# Fitting a minibinder to a PucR family regulator

One isoleucine stands out on the target, a PucR family transcriptional regulator from Lactobacillus. It sits on a helix beside a hydrophobic patch, where side chains from a 66-residue minibinder gather around it.

Target sequence: MLEKFMHEWLYVSDYDVPVANNGFSGRAKINGVDLEQKYIALVATSNYNNLPEWRLAFNLDKNKRVYVMKPQHKSDFLAILPKKVYVGIGKHHFDLSGSIKEALFSLMLTNKFDSIVHYDEIANMYIIAHSTLDYPLLRKRLSQIDEDTQLTLWLYAKNQVSISSLAQMLMVHPKTVEYRLQKIKSLTGFDPRKGIDLIPLVVSYIKEKTENIHILETELQSFSNEMLPRDKTISVSTNN

Starting binder: METKEEREARFARELKEAVKDAESDEEAFEIAREAHKKMPGMTFSLLIGAIFVLAEAEEARKARNQ

Here is the predicted structure of the unmutated complex.
């Protein structure tokens, strides 16, 4: 019943369906959802199968579970997460679909040092990812470099810290960080330590890390359409 | 005295004007590199601001060349 309501809610949100009759409004009330209130979506993934249960939740696919809650419950929810869970967190919205899309984008920018990413912290990355500014050859060169070196570049740019502090964050020797940044320079021709050279490097990193966002958004759309198409269609058609 | 935020906003405004007539992303990037020589260091905010300026310039170039 509750999972069925989540599909209907996502369908209504995704297609901007008018809530003209009390059918949907009544089902929302029965399920403890106040449609005049903003909710926040989280999307979690893990290499482990131990994603927690939650009242307003559904599985997007075999690896990703979507959670919906009032903003004040976020901290309590995050506190019960097991280790090695990656979470993207959308903004609070009346638009459930919008919050989930933001959470999916944020999830794509998680890493082993930043396992929980809030869309509020990276909304600018969304704009960059969708901009026409692009460096295709550099993106290819960067994608061929080992993941730890790419992550070192990203954290260097994002955190604006000394090589020594970054090495401590990464739990490696400072010479390892120096080696990785020099490797980026040697393989790309852009020097991470020469500030403005970070522009093409950061744009390329973001675009590569988020290149599959359209696949995830299509998966979300398919979920809203496939699970209960007749019930959603009948509800939409009879609302007027 | 100008705050850090005001200095970064001024850099972005001045860069936007400087790259307005750039004919390629490569030219716009080199203009940004030259403009940054006068700035103390790099912050993530300044980096993002510069990226937005270059992205807007690229978008404007594409619109003109259709």
């Amino acid at each position: 019943m509750l999972e069925k309501f989540m599909h209907e809610w996502l369908y209504v949100s995704d297609y901007d369906v008018p809530v003209a009759n009390n059918g949907f409004s009544g089902r929302a009330k029965i399920n403890g959802v106040d449609l005049e209130q903003k909710y926040i979506a989280l999307v979690a993934t893990s290499n482990y199968n131990n994603l927690p249960e939650w009242r307003l939740a559904f599985n997007l696919d075999k690896n990703k579970r979507v959670y919906v809650m009032k903003p004040q419950h976020k901290s309590d929810f995050l506190a019960i997460l097991p280790k090695k869970v990656y979470v993207g967190i959308g903004k609070h919205h009346f638009d459930l679909s919008g919050s989930i899309k933001e959470a999916l984008f944020s999830l794509m920018l998680t890493n082993k040092f930043d396992s929980i990413v809030h869309y509020d912290e990276i909304a600018n990355m969304y704009i960059i990812a969708h901009s026409t500014l692009d460096y295709p050859l550099l993106r290819k060169r960067l994608s061929q470099i080992d993941e730890d070196t790419q992550l070192t570049l990203w954290l260097y740019a994002k955190n604006q810290v000394s090589i020594s502090s970054l090495a401590q964050m990464l739990m490696v020797h400072p010479k390892t960080v120096e080696y990785r940044l020099q490797k980026i320079k040697s393989l790309t021709g852009f020097d991470p330590r020469k500030g403005i050279d970070l522009i093409p490097l950061v744009v390329s990193y973001i675009k590569e890390k988020t290149e599959n966002i359209h696949i995830l958004e299509t998966e979300l759309q398919s979920f809203s359409n496939e699970m209960l198409p007749r019930d959603k269609t009948i509800s939409v058609s009879t609302n007027n | 005295m100008e705050t850090k935020e005001e200095r970064e906003a001024r850099f972005a405004r001045e860069l936007k004007e400087a790259v307005k007539d750039a004919e390629s992303d490569e030219e716009a990037f080199e203009i940004a590199r030259e403009a940054h020589k006068k700035m103390p260091g790099m912050t993530f905010s300044l980096l993002i601001g510069a990226i937005f300026v270059l992205a807007e310039a690229e978008e404007a170039r594409k619109a003109r060349n259709q």

That isoleucine is the target's I196. The binder meets it with helix 2 and the following loop, while helix 3 lies across the target's I199, V202 and I128 and reaches a loop carrying T132 and L133. Every residue numbered above 100 here is the target's, and the rest are the binder's.

All structures and binding outcomes here come from computation, not experiment. Each mutant is made from the baseline, the best design so far, and compared with it.

## 1. I51->F

Q: What does I51->F, in the middle of helix 3, do to the starting design?

A: It is predicted to weaken binding sharply. I51 nestles among the target's I128, I199, V202 and V203, whereas the mutant cannot be placed reliably on the target. An aromatic ring is probably too bulky for this spot.

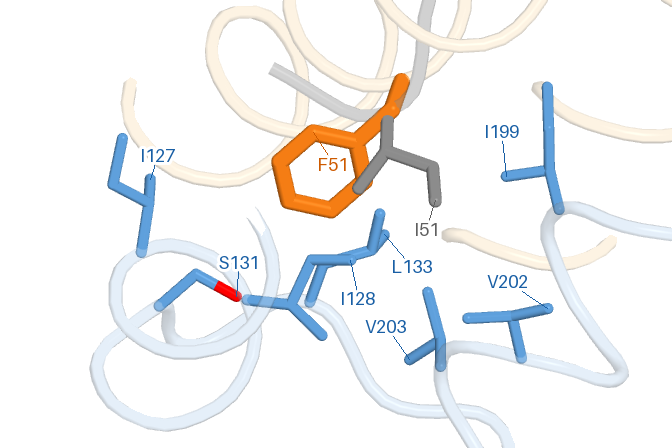
I51->F, with the old side chain gray, the new one orange and target residues, including I128, I199, V202 and V203, blue. These views use one predicted model apiece and draw its polar contacts as dashes; the text counts only contacts that most of the models share.

## 2. M42->T

Q: How does M42->T fare in the loop between helices 2 and 3?

A: This mutant scores far below the baseline. M42 lies against the target's G195 and I196, and with threonine no dependable bound arrangement emerges. The short, polar side chain may lack methionine's hydrophobic reach.

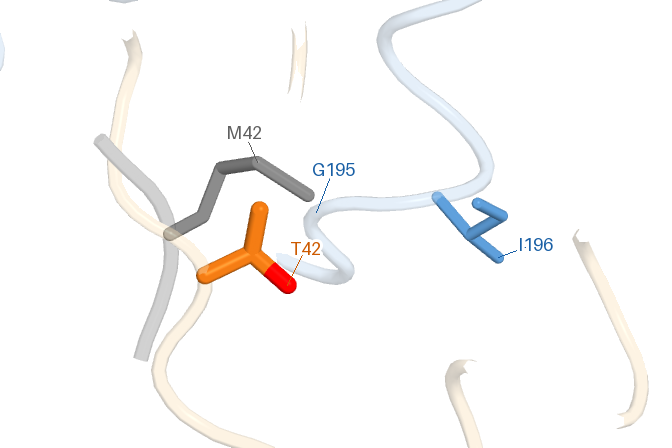
M42->T beside the target's G195 and I196.

## 3. E58->A

Q: What happens with E58->A, farther along helix 3?

A: The edit is predicted to strengthen binding, and this mutant becomes the baseline. Glutamate rested against T132. Alanine touches L133 and hydrogen-bonds to T132 through its backbone. Elsewhere, D25, E26 and F29 pick up Y135, although F29 lets go of D197 and F44 of A157 and K158. A small side chain seems to let the helix settle closer to the target's loop.

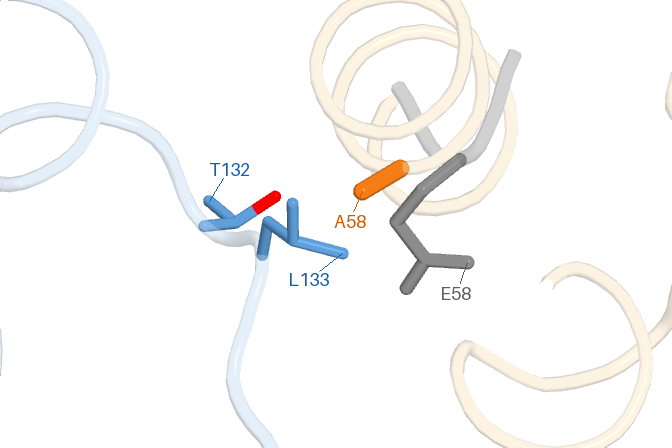
E58->A beside the target's T132 and L133.

## 4. A32->M

Q: Where does A32->M, on helix 2, land?

A: It scores far below the baseline. Alanine only grazes I196, and methionine makes fuller contact, while the binder's A50 gains contact with I199 and L54 loses it. The longer side chain may disturb how the helices sit, despite its hydrophobic match to I196.

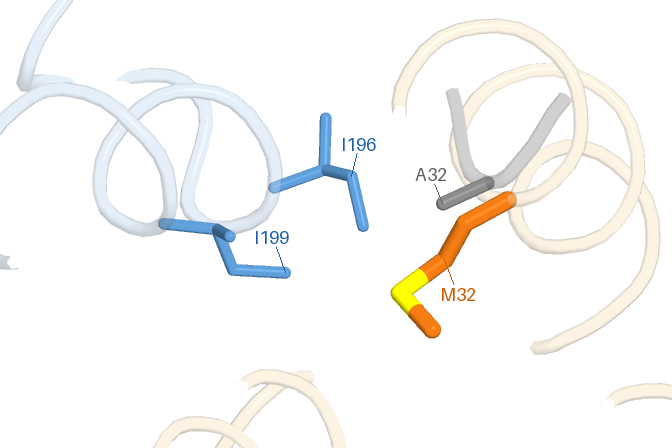
A32->M near the target's I196 and I199.

## 5. R33->K/H36->K

Q: What comes of placing two lysines on helix 2 with R33->K/H36->K?

A: Predicted binding is about the same, so the baseline stays. R33 touched F190 and formed a salt bridge with D197. K33 leans on I196 instead, and K36 keeps histidine's contact with that residue. Added contacts from F44 and I48 may offset the missing bridge.

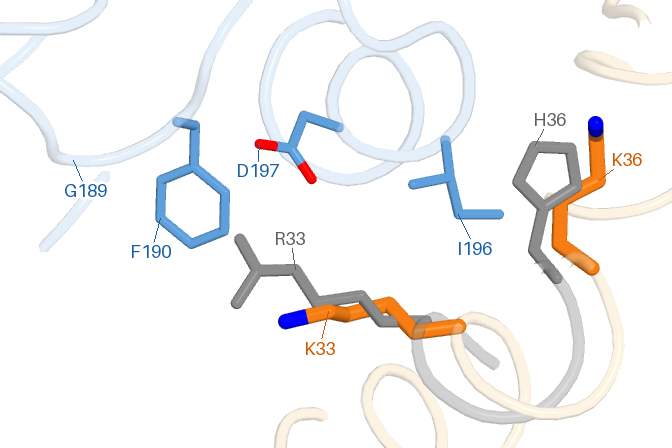
R33->K/H36->K with the target's F190, I196 and D197.

## 6. F29->A/R33->H

Q: How does F29->A/R33->H, on the same helix, compare?

A: The pair is predicted to weaken binding greatly. F29 spanned Y135, F190, I196, I199 and P200, of which alanine retains only Y135. H33 touches I196 and trades the D197 salt bridge for a hydrogen bond, and A58 and E59 lose hydrogen bonds to T132. Removing the ring is a plausible cause, but this mutant cannot separate the two edits.

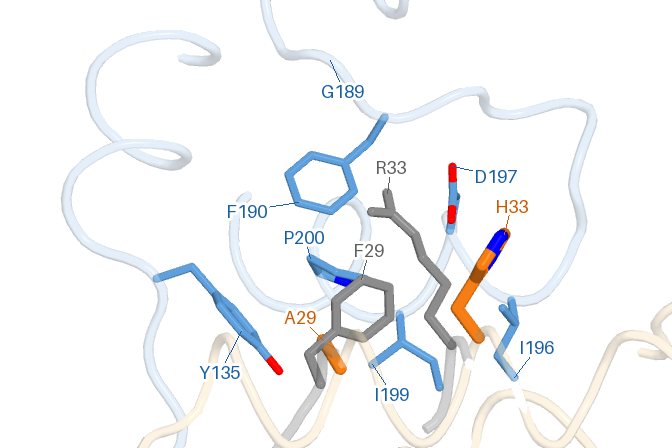
F29->A/R33->H among the target's Y135, F190, I196, D197, I199 and P200.

## 7. F11->W

Q: What is the effect of F11->W, on helix 1?

A: It scores about level with the baseline and is not kept. F11 has no consistent contact with the target, and tryptophan merely brushes I196. The position appears too peripheral for a larger ring to matter.

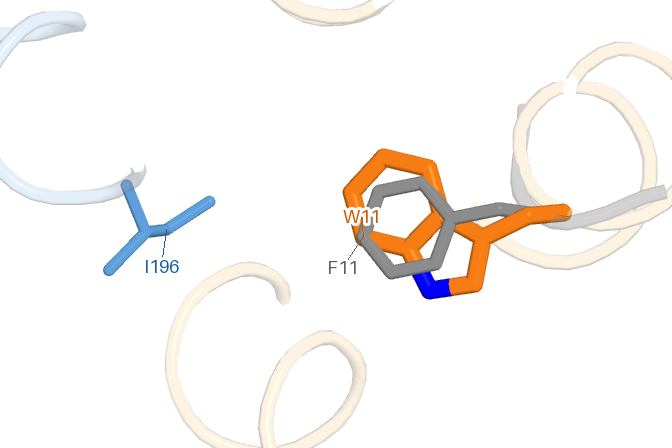
F11->W and the target's I196.

## 8. E59->H/K62->N

Q: What about E59->H/K62->N, toward the end of helix 3?

A: Predicted binding hardly moves, and neither edit carries forward. E59 touched S131 and T132 and hydrogen-bonded to the latter. H59 offers just a bond from its backbone to T132, while N62 meets T132 as lysine did. This end of the helix seems to accept varied polar side chains.

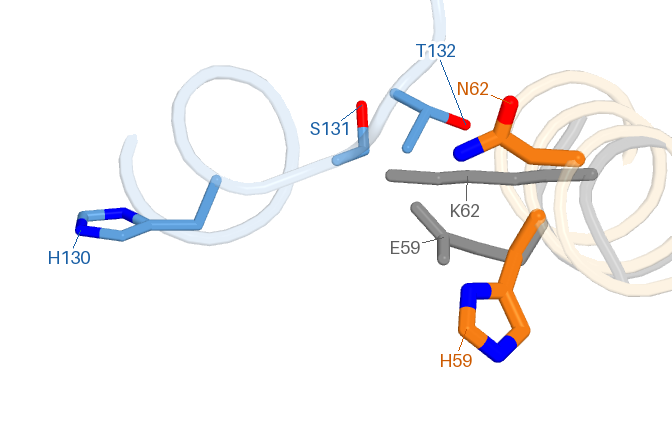
E59->H/K62->N beside the target's H130, S131 and T132.

## 9. A32->I

Q: How does the branched side chain of A32->I do on helix 2?

A: The mutant scores below the baseline. Like alanine, isoleucine only skims I196. On helix 3, A55 shifts from L133 to I127, L54 leaves I199, and E59 no longer rests against T132. The extra bulk may nudge the binder without adding useful contact.

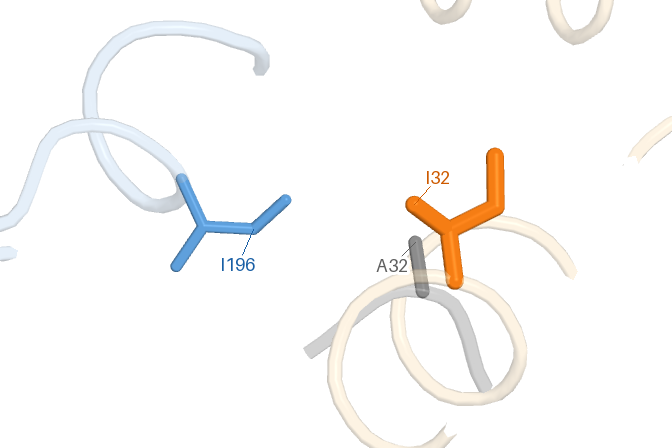
A32->I next to the target's I196.

## 10. H36->L

Q: What does H36->L do, one turn farther along?

A: It is predicted to weaken binding. Both side chains contact I196, so a more hydrophobic residue is not automatically a better partner for it. L54 loses touch with I199, but the contacts offer no clear explanation.

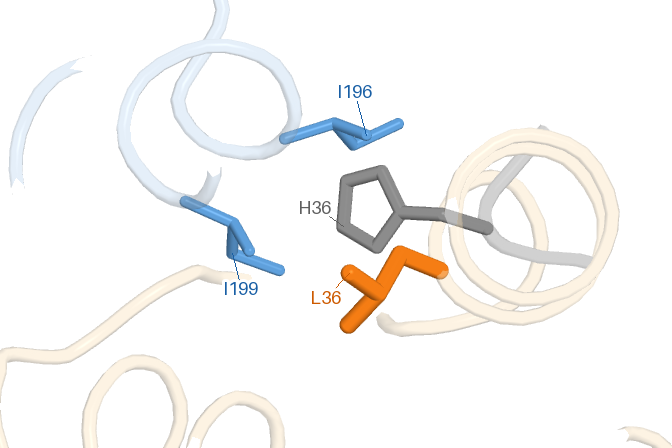
H36->L near the target's I196 and I199.

## 11. K62->E

Q: What follows from reversing a charge on helix 3 with K62->E?

A: The prediction is essentially unchanged, and the baseline stands. Glutamate lies against T132 just as lysine did. That partner is uncharged, which may be why either charge serves.

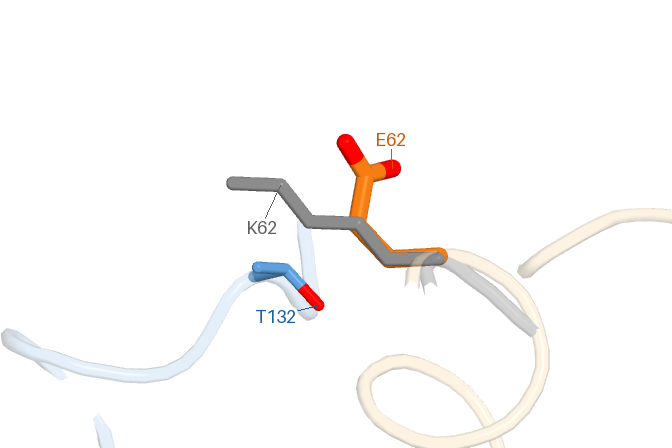
K62->E beside the target's T132.

## 12. A32->F

Q: How does A32->F, an aromatic ring on helix 2, turn out?

A: Binding is predicted to weaken. The ring reaches I196 and I199, but H36 loses I196 and L54 loses I199. With methionine and isoleucine also scoring below alanine, a reasonable inference is that large residues here crowd their neighbours.

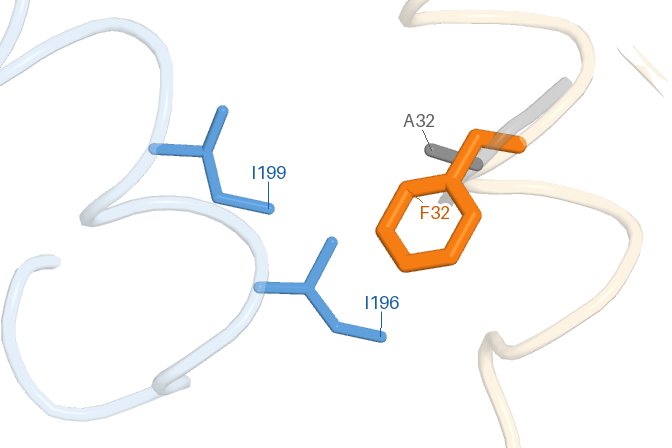
A32->F with the target's I196 and I199.

## 13. A50->K

Q: Where does A50->K, on helix 3, rank?

A: It scores below the baseline. Alanine has only glancing contact with I199, whereas lysine lies against it. Bringing a charge up to this hydrophobic surface probably costs more than the contact returns.

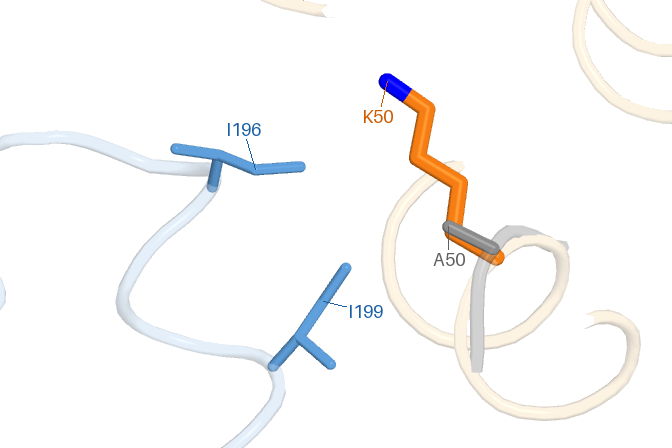
A50->K near the target's I196 and I199.

## 14. A58->L

Q: What happens when A58->L puts leucine opposite the target's loop?

A: This mutant scores far below the baseline. Leucine still touches L133, but the backbone hydrogen bond to T132 disappears. D25 also loses its bond to the D134 backbone, and both D25 and E26 leave Y135. Alanine outscores both glutamate and leucine, which suggests that small size is what counts here.

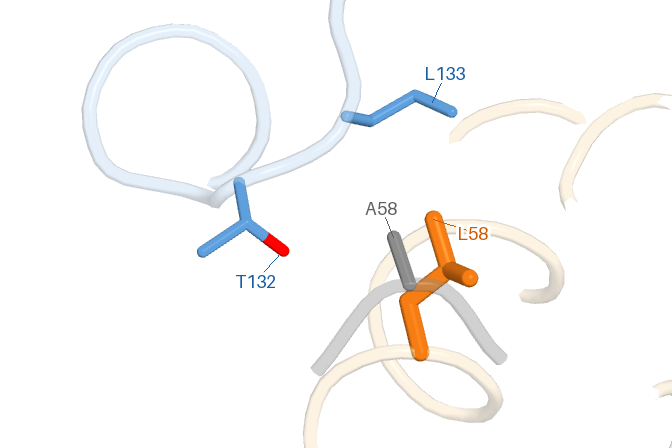
A58->L beside the target's T132 and L133.

## 15. F29->I

Q: What does F29->I, swapping a ring for a branched chain on helix 2, bring?

A: The edit is predicted to weaken binding. Isoleucine holds on to Y135, I199 and P200 but misses F190 and I196. The breadth of phenylalanine appears to matter along with its hydrophobicity.

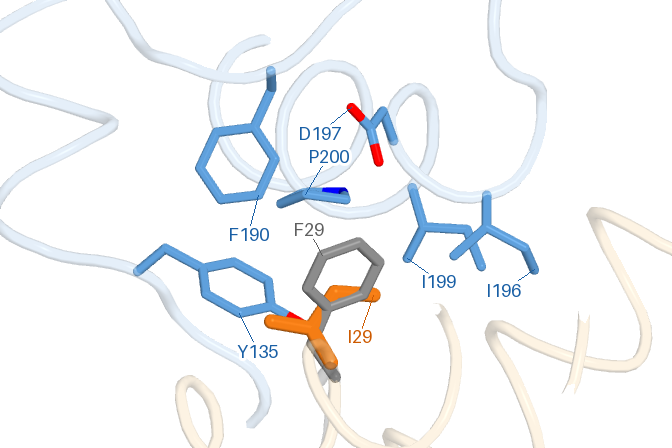
F29->I among the target's Y135, F190, I196, I199 and P200.

## 16. A32->S/E59->T

Q: How does A32->S/E59->T fare, with a hydroxyl added to each of helices 2 and 3?

A: It roughly ties with the baseline and is set aside. Serine grazes I196 as alanine did, consistent with a preference for small residues there. T59 hydrogen-bonds with T132 but gives up glutamate's packing. L54 loses I199 here too, so that loss alone is unlikely to explain the earlier results at positions 32 and 36.

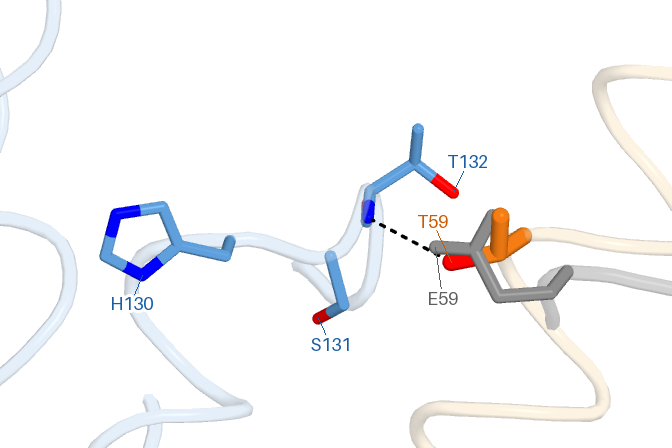
E59->T beside the target's H130, S131 and T132.

## 17. E59->S

Q: And E59->S on its own?

A: Predicted binding holds steady, so the baseline remains. Serine replaces glutamate's contacts at S131 and T132 with a hydrogen bond from its backbone to T132. The long acidic side chain looks dispensable.

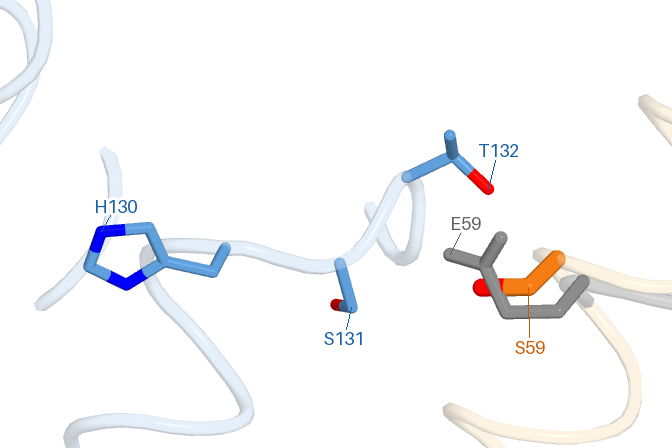
E59->S with the target's H130, S131 and T132.

## 18. F52->L/E59->D

Q: What results from trimming two helix 3 side chains with F52->L/E59->D?

A: Together they are predicted to strengthen binding, and both enter the baseline. L52 keeps phenylalanine's contacts with N124 and I127. D59 no longer rests against T132, but it keeps the S131 contact and the hydrogen bonds to T132, adding one from its own backbone. F44 regains A157 and K158, and I48 regains M125, while E26 leaves Y135. The smaller side chains may seat the helix better, though neither edit is tested alone.

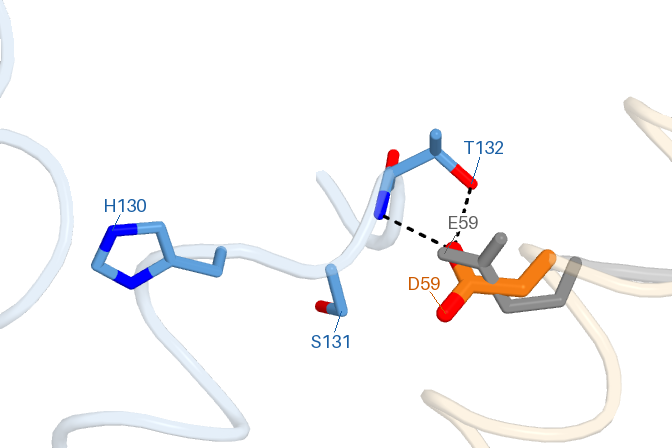
E59->D beside the target's H130, S131 and T132.

## The best design

Mutant 18, carrying F52->L/E58->A/E59->D, is the best of the series. It scores far above the starting design, and its interface is predicted with confidence.

Final binder: METKEEREARFARELKEAVKDAESDEEAFEIAREAHKKMPGMTFSLLIGAILVLAEAADARKARNQ

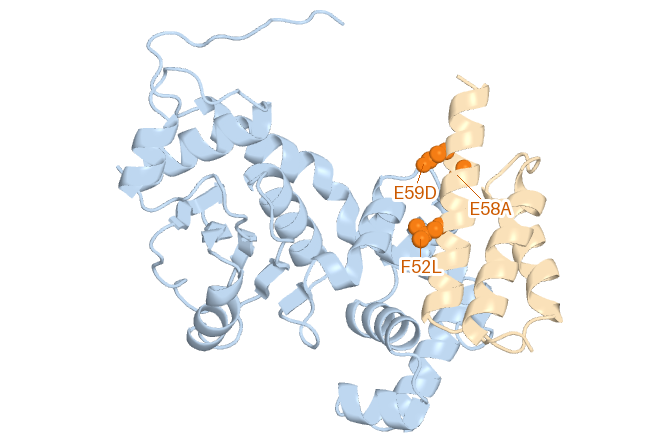
The whole final complex, with the target pale blue, the binder pale orange and side chains that differ from the start as orange spheres.

## What this target wants

The predictions favor a closely fitted hydrophobic core. On the binder, that means a broad aromatic ring at 29 reaching from Y135 to F190, methionine at 42 against G195 and I196, and isoleucine at 51 among I128, I199, V202 and V203. F44, L47, I48, L54 and A55 extend this surface, though no mutant tests them.

Facing the target's T132 and L133, they favor alanine at 58, with a backbone hydrogen bond to the loop. Positions 59 and 62 tolerate several polar residues, and the top-scoring combination pairs aspartate at 59 with leucine at 52.

The predictions argue against bulk at 32 or 58, phenylalanine at 51, lysine at 50, leucine at 36, and smaller side chains at 29 or 42. On this surface, a good fit appears to count for more than added contact.